Client: The target is a DUF1828 domain-containing protein from Veillonella. Its site mixes aromatic rings, which favor burial, with acidic side chains and backbone groups that need water or a polar partner. How can a nanobody cover the rings and still satisfy their neighbors?

The target sequence is: MNDIKIELIEKFDRWYEFSIYMRAGDFSGKTNFGIMFSDYEKLICDIEKMYMELEGEFLINYEDSDDYVKARFKKYGHLEISAQLGGSWNENFVRLLMHTDQTMLGIILQQLKQLSR

The starting nanobody is: QVQLVESGGGLVQAGGSLRLSCAASGSISRFLRSGWYRQAPGKQRELVAAIVRGGKIIYADSVKGRFTLSRDNAKNTVYLQMNSLKPEDTAVYYCNVLLNDQYWGQGTQVTVSS

Here is the predicted structure of the unmutated complex.
């Protein structure tokens, strides 16, 4: 069972903070990210383009952190989502790989758009 | 679990200065956000200033140019230097960090009199 949940933590002026939870099979993890509003707007636009074209990639990461969520279209409309959630170096973390399609990208887009509401 | 201890609040005349300190019980450089919020009576808690991961500092528009946020990673302490204080700055100031959860200090009262 694959799952993803993106939830707002806090929003002020030009800074959005949110959590990402992901599950791939029996493995799950959760971590927090932050993004400046201008980068958030670009991320939304990039994902909208990916959804329409079924190609391209996006990366959610944070400086000085090993945590990330990356989604990339592969051959035959396959969407590969890879992530590291939970920490850096000598801390607990989960590294996930999810094989999916544009349906999951649509879920991600919808949840990301909810951050601005 | 992270524990936060604020200090440095008090009563000051308009135009005066105060410096708030917040000591954390963990490595402050690991936090996604560390900084200060304030809440005046009858108002919602609002951001004052925050250092976000990557070292960027975000200030509320109402305090830009008057307040300076800094941190000392060796002491796990965040400082808020408040200059040119106005009566509108009167509030309880809370140290706040975000890691896996949000953590809040107990609050320190700042009162700016005319």
């Amino acid at each position: 069972m694959n799952d993803i949940k993106i939830e707002l933590i806090e929003k002020f002026d030009r800074w959005y903070e949110f959590s990402i939870y992901m599950r791939a099979g029996d493995f799950s993890g959760k971590t927090n990210f932050g993004i400046m509003f201008s980068d958030y707007e670009k991320l939304i636009c990039d994902i909208e383009k990916m959804y329409m074209e079924l190609e391209g990639e996006f990366l959610i990461n944070y400086e000085d952190s090993d945590d990330y969520v990356k989604a990339r279209f592969k051959k035959y409309g396959h969407l590969e989502i890879s992530a590291q959630l939970g920490g850096s170096w000598n801390e607990n973390f989960v590294r996930l790989l999810m094989h999916t399609d544009q349906t999951m990208l649509g879920i991600i887009l919808q949840q990301l758009k909810q951050l601005s509401r | 679990q992270v524990q936060l201890v604020e200090s440095g609040g008090g009563l000051v005349q308009a135009g005066g200065s105060l410096r708030l300190s917040c000591a954390a019980s963990g490595s402050i450089s690991r936090f996604l956000r560390s900084g200060w919020y304030r809440q005046a009576p009858g108002k919602q808690r609002e951001l004052v200033a925050a250092i976000v991961r990557g070292g960027k500092i975000i200030y509320a528009d109402s305090v830009k140019g008057r307040f300076t946020l800094s941190r000392d990673n060796a002491k796990n302490t965040v400082y808020l230097q408040m200059n040119s204080l106005k009566p509108e700055d009167t509030a309880v100031y809370y140290c706040n960090v975000l890691l896996n959860d949000q953590y809040w200090g107990q609050g320190t009262q700042v009162t700016v009199s005319s």

Consultant: All the structures and changes in binding here come from computation, not measurement. Numbering runs sequentially along each chain, with no antibody scheme. At the start, the binder's CDR1 and CDR2 loops cover the target's Phe12, Trp15 and Tyr62, while CDR3 meets its Ile9, Glu17 and Asn32.

Client: What happens with R33Y, V52Y and G54D together?

Consultant: Predicted binding is far weaker. In the starting design, binder Arg33 rests on target Phe12 and forms a salt bridge with Glu17, binder Val52 touches target Trp15, and binder Gly54 grazes target Glu63. The variant cannot be placed reliably. Lost charge pairing, crowding and repulsion are all possible causes.

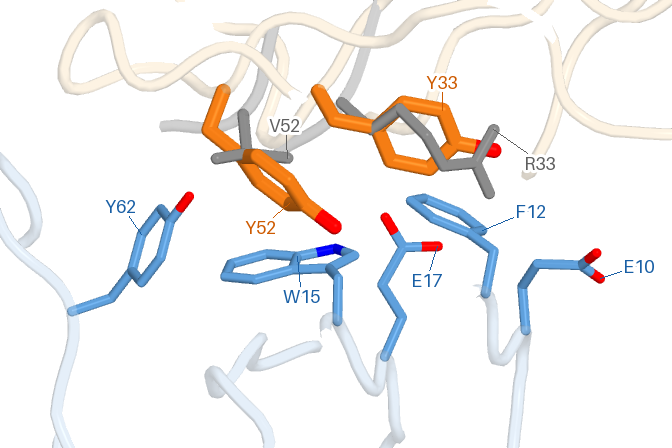
R33Y and V52Y are overlaid on the earlier pose, with old side chains gray, new ones orange, and target residues, including Phe12, Trp15 and Glu17, blue. The close-ups each come from a single predicted structure, whose polar contacts are dashed; the text follows the consensus of the predictions, so the two can differ.

Client: And V52F, R53M and G54Q, all in CDR2?

Consultant: This design underperforms badly in silico, with no dependable pose. Binder Arg53 originally lies against target Tyr62 and hydrogen-bonds to the Asp64 backbone. Methionine's side chain cannot donate that bond, though the added bulk at binder positions 52 and 54 could matter as much.

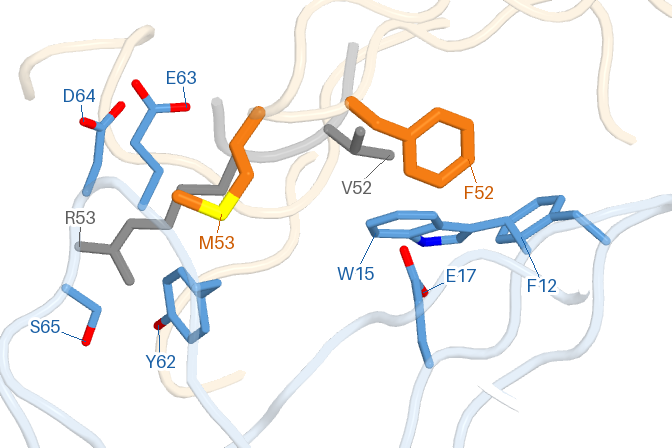
R53M and V52F appear with target Trp15, Tyr62 and Asp64.

Client: What about I58Q alone?

Consultant: It is expected to reduce affinity. Ile58, in the binder's CDR2, sits against target Phe12 and Trp15. The variant's placement is uncertain, but in this setting a polar amide may replace that hydrophobic contact poorly.

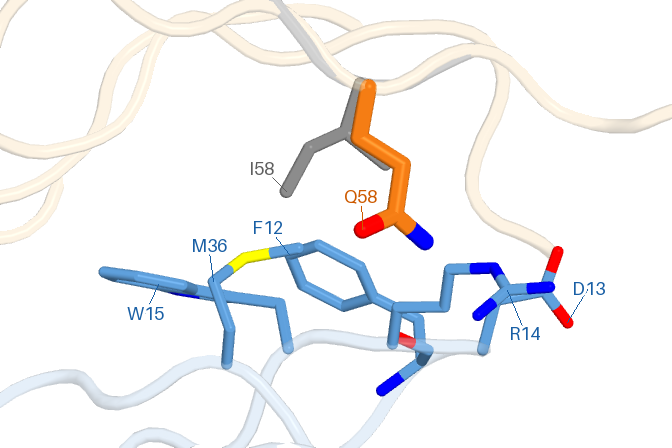
I58Q is overlaid on the earlier pose beside target Phe12, Asp13 and Trp15.

Client: How does L99R in CDR3 fare?

Consultant: Predicted binding is essentially unchanged. The binder keeps its backbone hydrogen bond to target Asn32, and the arginine adds a salt bridge to target Glu91. Binder Tyr37 also meets target Glu10. The cost of taking water away from the charges may offset these gains, and the edit is not kept.

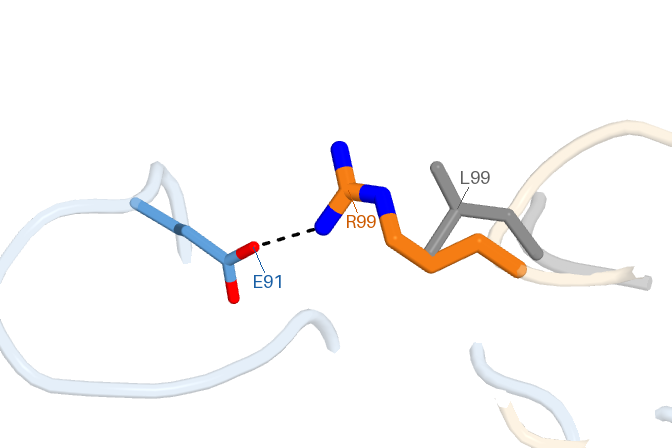
L99R is shown with target Glu91.

Client: What does V52T do?

Consultant: The calculation disfavors it, so the starting nanobody remains the best design so far. Threonine resembles valine in shape but swaps a methyl for a hydroxyl next to target Trp15. That hydroxyl may lack a partner, although there is no trustworthy pose to check.

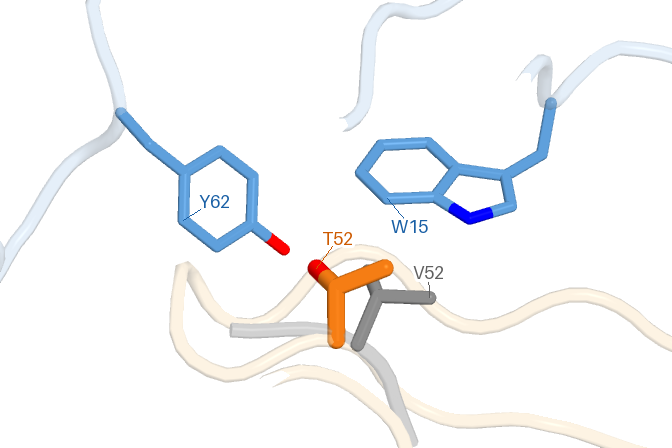
V52T is overlaid on the earlier pose near target Trp15 and Tyr62.

Client: Suppose R33K, K56D and L99H come together.

Consultant: Predicted binding is stronger, and all three carry forward. Binder Lys33 keeps the salt bridge to target Glu17 but gives up arginine's contact with Phe12. Binder His99 retains the backbone bond to target Asn32 and adds a hydrogen bond to Glu91. Binder Asp56, like the lysine before it, only brushes target Met36. The pose also shifts, bringing binder Arg30, Tyr37 and Arg53 against target Asp64, Glu10 and Trp15, respectively. No single edit can take the credit.

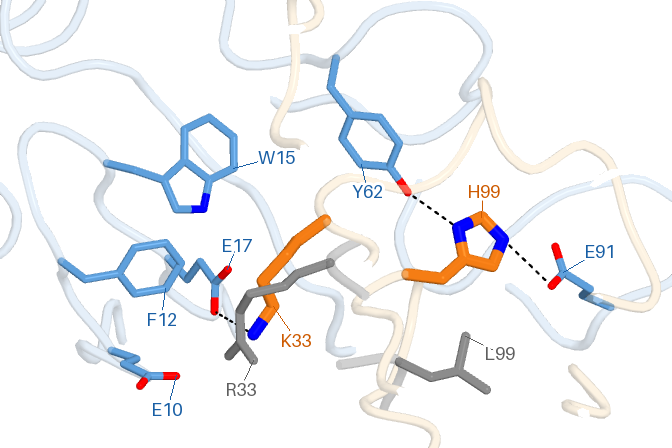
R33K and L99H appear with target Phe12, Glu17 and Glu91.

Client: Building on that, what about A50V?

Consultant: The calculation is indifferent, so alanine stays. Ala50 in the binder's CDR2 nestles against target Phe12, whereas valine hardly reaches the ring. A larger hydrophobic side chain does not automatically pack more closely.

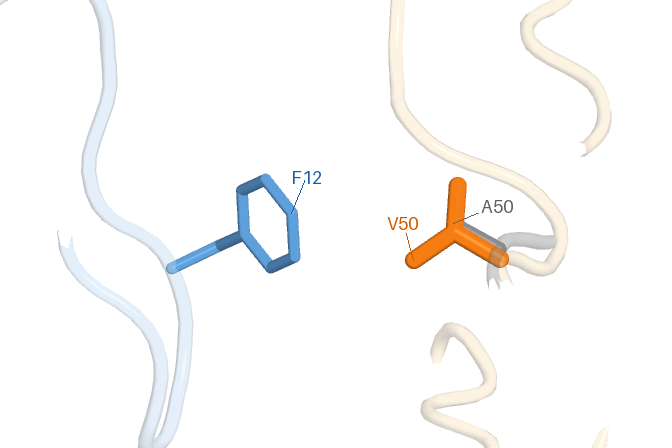
A50V is shown beside target Phe12.

Client: And R30W, L32H and A50N?

Consultant: Together they are expected to reduce affinity sharply. Binder Leu32 normally lies among target Trp15, Asn32, Phe33, Gly34 and Tyr62, while binder Arg30 meets target Asp64 and binder Ala50 meets target Phe12. No convincing pose emerges. Making two hydrophobic contacts more polar could be responsible, but so could the bulky tryptophan.

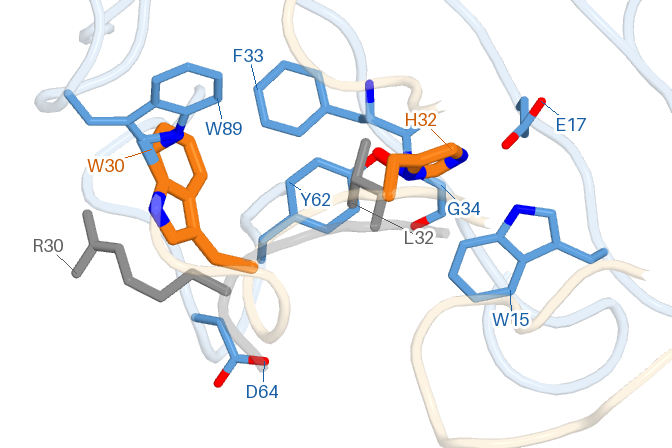
L32H and R30W appear with target Trp15, Phe33, Tyr62 and Asp64.

Client: What does R30K do by itself?

Consultant: Predicted binding stays about level. Lysine preserves the positive charge in CDR1 and the contact with target Asp64, and it also reaches target Trp89. The extra contact brings no clear benefit, so the binder keeps Arg30.

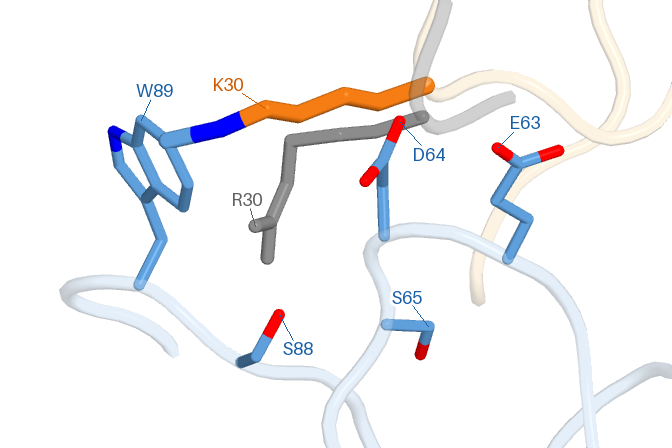
R30K is shown with target Asp64 and Trp89.

Client: How about V52N?

Consultant: It outperforms the best design so far in silico and is kept. Valine touches target Phe12 and Trp15, and asparagine only Trp15. Around it, binder Asp56 gains a salt bridge to target Arg14 and contact with Trp15, while binder Arg53 leaves that ring and hydrogen-bonds to the target's Glu63 backbone. Binder Lys33 loses its salt bridge, and binder Arg30 its contact with target Asp64. The benefit may come from this rearrangement. Polarity alone seems insufficient, given threonine's result in the starting design.

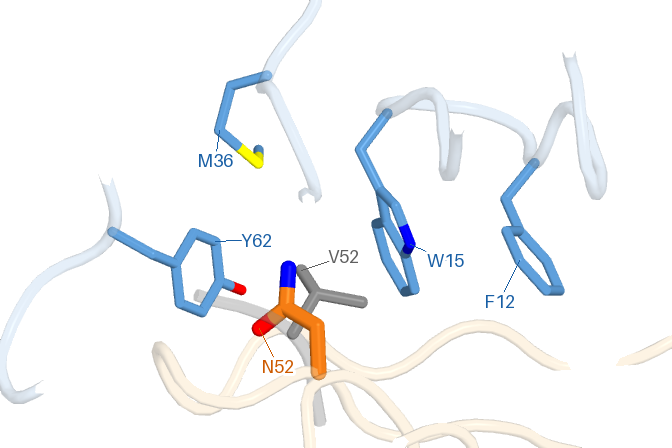
V52N appears with target Phe12, Trp15, Met36 and Tyr62.

Client: What follows from R53Y?

Consultant: This edit is expected to enhance affinity, and it carries forward. Arginine contacts target Tyr62 and bonds to the Glu63 backbone. Tyrosine keeps the Tyr62 contact, lies over target Gly34 and bonds to the Met36 backbone instead. Binder Leu32 also gains packing against target Glu17 and Gly34. Glycine leaves a strand's backbone exposed, which probably suits a flat ring tipped with a hydroxyl.

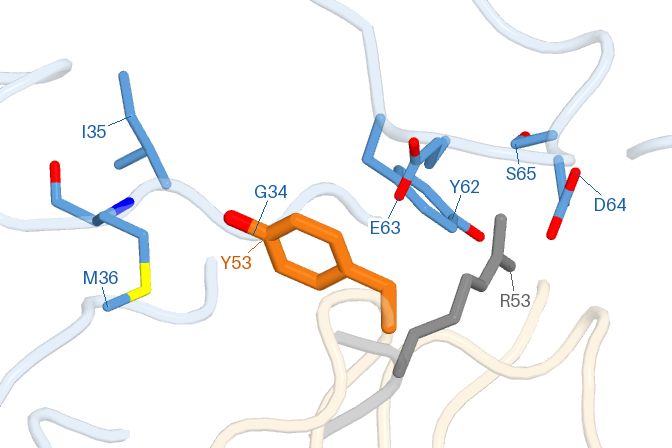
R53Y is shown with target Gly34, Met36, Tyr62 and Glu63.

Client: What about R30I, N52D and Y53V?

Consultant: The calculation strongly disfavors them and finds no reliable pose. In the best design so far, binder Arg30 pairs with target Glu91, which isoleucine cannot do. Aspartate puts a charge where asparagine meets target Trp15, and valine lacks tyrosine's reach toward the target's Met36 backbone. Any of these could contribute.

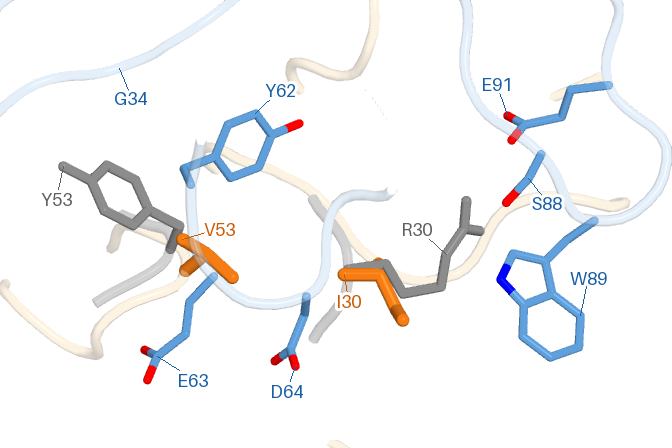
Y53V and R30I are overlaid on the earlier pose near target Gly34, Tyr62 and Glu91.

Client: And Y53K, L98V and N100V?

Consultant: Predicted binding is greatly reduced, and the placement is unresolved. Besides removing the tyrosine ring, this design shortens binder Leu98, which contacts target Ile9, Glu17 and Asn32. It also replaces binder Asn100, which hydrogen-bonds to target Glu91, to the Gly86 backbone and, through its own backbone, to Asn32. Valine's side chain offers no hydrogen bonds, but the three effects cannot be separated.

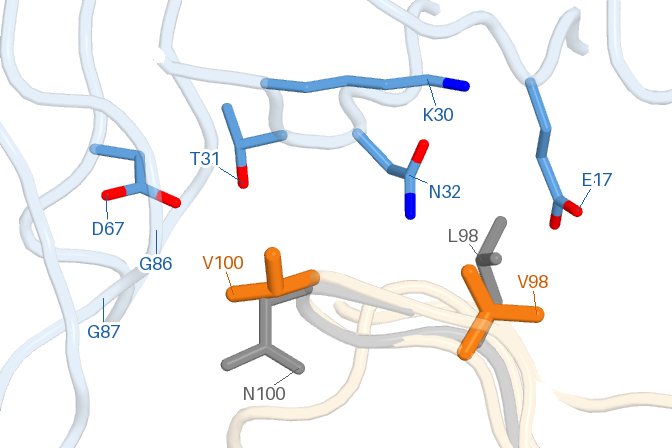
N100V and L98V are overlaid on the earlier pose near target Glu17, Asn32 and Gly86.

Client: Does D101N change anything?

Consultant: Predicted binding is much the same, and the edit is left out. Either side chain at this CDR3 position only skims target Asn32, which may be why its charge matters little. The salt bridge from binder Arg30 to target Glu91 disappears without evident cost.

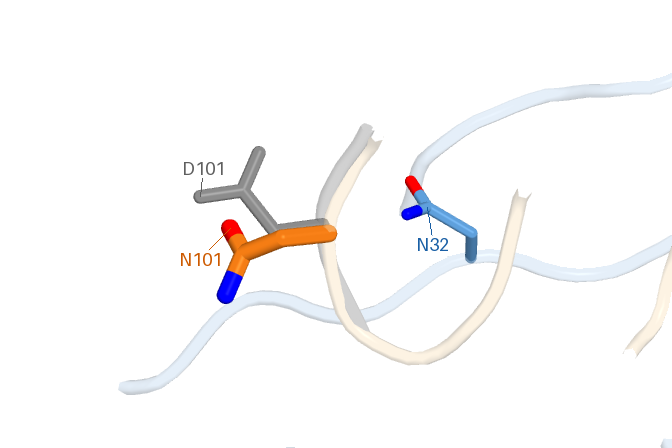
D101N is shown beside target Asn32.

Client: What does I58Q do in the present design?

Consultant: Here it is favored by the calculation and kept. Glutamine preserves isoleucine's contacts with target Phe12, Asp13 and Trp15 and adds a hydrogen bond to the Asp13 backbone. Binder Ala50 gains contact with target Phe12 as binder Lys33 loses it, and binder Asn100 loses its backbone bond to target Asn32. The same edit underperforms in the starting nanobody, so the intervening changes plausibly position the amide where it finds a partner.

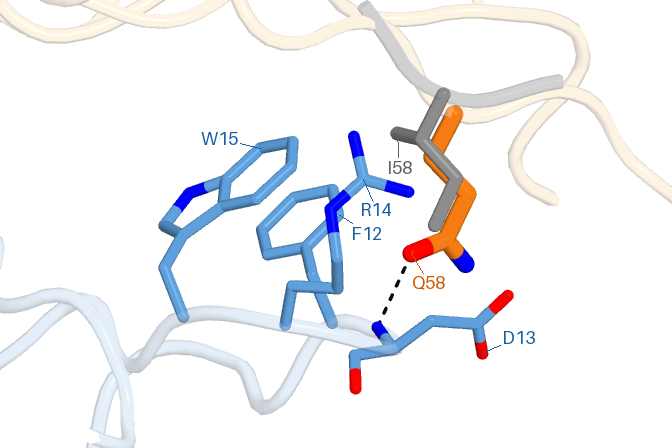
I58Q appears with target Phe12, Asp13, Arg14 and Trp15.

Client: How does L32R fare?

Consultant: Predicted binding is much weaker. Arginine gains a salt bridge to target Glu17 and a hydrogen bond to the Asn32 backbone, but loses leucine's contact with Gly34. Meanwhile binder Lys33 loses its own bridge to target Glu17, which is present again in the best design so far. Binder Tyr53 leaves target Gly34 and Met36 and bonds to Asp64. The new charge seems to compete with a neighbor and disturb the fit along the strand.

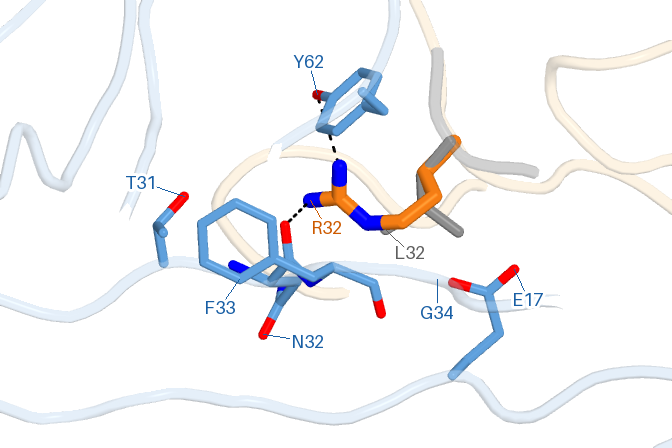
L32R is shown with target Glu17, Asn32, Gly34 and Tyr62.

Client: And Q58R?

Consultant: It underperforms by a wide margin in silico. Glutamine fits against target Phe12, Asp13 and Trp15 with a bond to the backbone. Arginine may be too long, or be repelled by target Arg14, but without a credible pose that is conjecture.

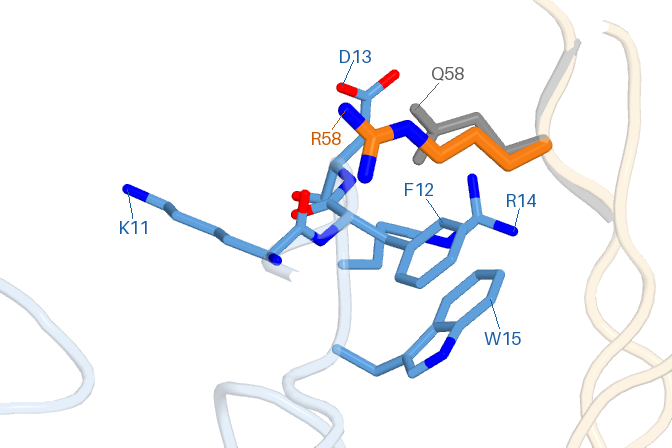
Q58R is overlaid on the earlier pose near target Phe12, Asp13, Arg14 and Trp15.

Client: What about Y53R?

Consultant: Predicted binding is reduced. Arginine still touches target Tyr62 and forms a salt bridge with Asp64, but gives up the Gly34 contact and the Met36 backbone bond. Binder Leu32 also loses packing against target Glu17 and Gly34. Despite contacts gained by binder Asp56 and Asn100, the ring's fit appears to be worth more than the charge pair.

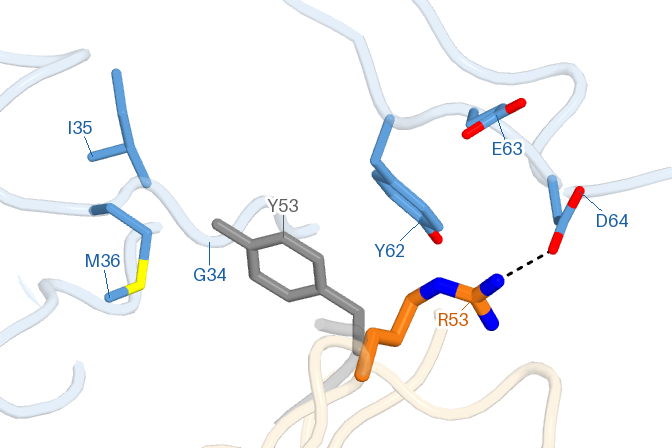
Y53R appears with target Gly34, Met36, Tyr62 and Asp64.

Client: Which design is best overall?

Consultant: The one carrying R33K, V52N, R53Y, K56D, I58Q and L99H. Its predicted binding is far stronger than the starting nanobody's, and its interface is modelled with confidence.

Its sequence is: QVQLVESGGGLVQAGGSLRLSCAASGSISRFLKSGWYRQAPGKQRELVAAINYGGDIQYADSVKGRFTLSRDNAKNTVYLQMNSLKPEDTAVYYCNVLHNDQYWGQGTQVTVSS

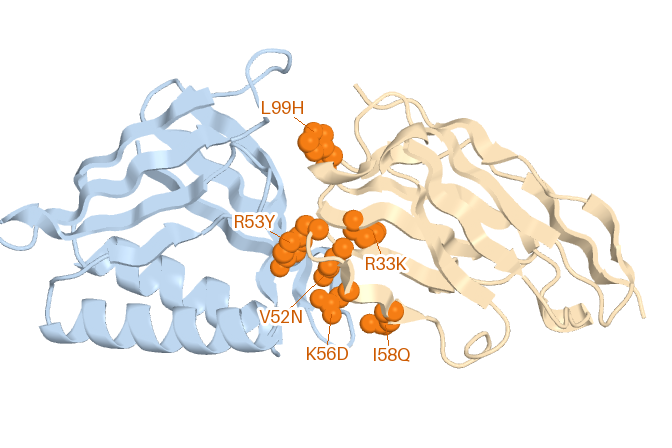
The whole final complex shows the target in pale blue and the binder in pale orange, with side chains that differ from the start as orange spheres.

Client: So what does this target want from a binder?

Consultant: The predictions favor close packing on the target's aromatic rings and exposed strand, with polar groups placed where they have partners. Binder position 32 suits a hydrophobic leucine against target Phe33, Gly34 and Tyr62, and position 53 a tyrosine that reaches the target's Met36 backbone. Binder Asn52, Asp56 and Gln58 surround target Trp15, with the aspartate pairing with target Arg14 and the glutamine bonding to the Asp13 backbone. Binder Leu47 and Ala50 supply nonpolar contact with target Phe12, and binder Leu98 does so with target Ile9. Among the target's acids, Glu17 is met by binder Lys33, Glu10 by binder Tyr37, and Glu91 by binder His99 and Asn100.

The predictions argue against arginine at binder positions 32, 53 and 58 in this design, even where it makes a new salt bridge. Aromatic or acidic residues at binder position 52 are suspect too, though they appear only alongside other edits. A polar replacement beside the rings is favored only in some surroundings, so judge it by what happens to the neighboring contacts as well as its own.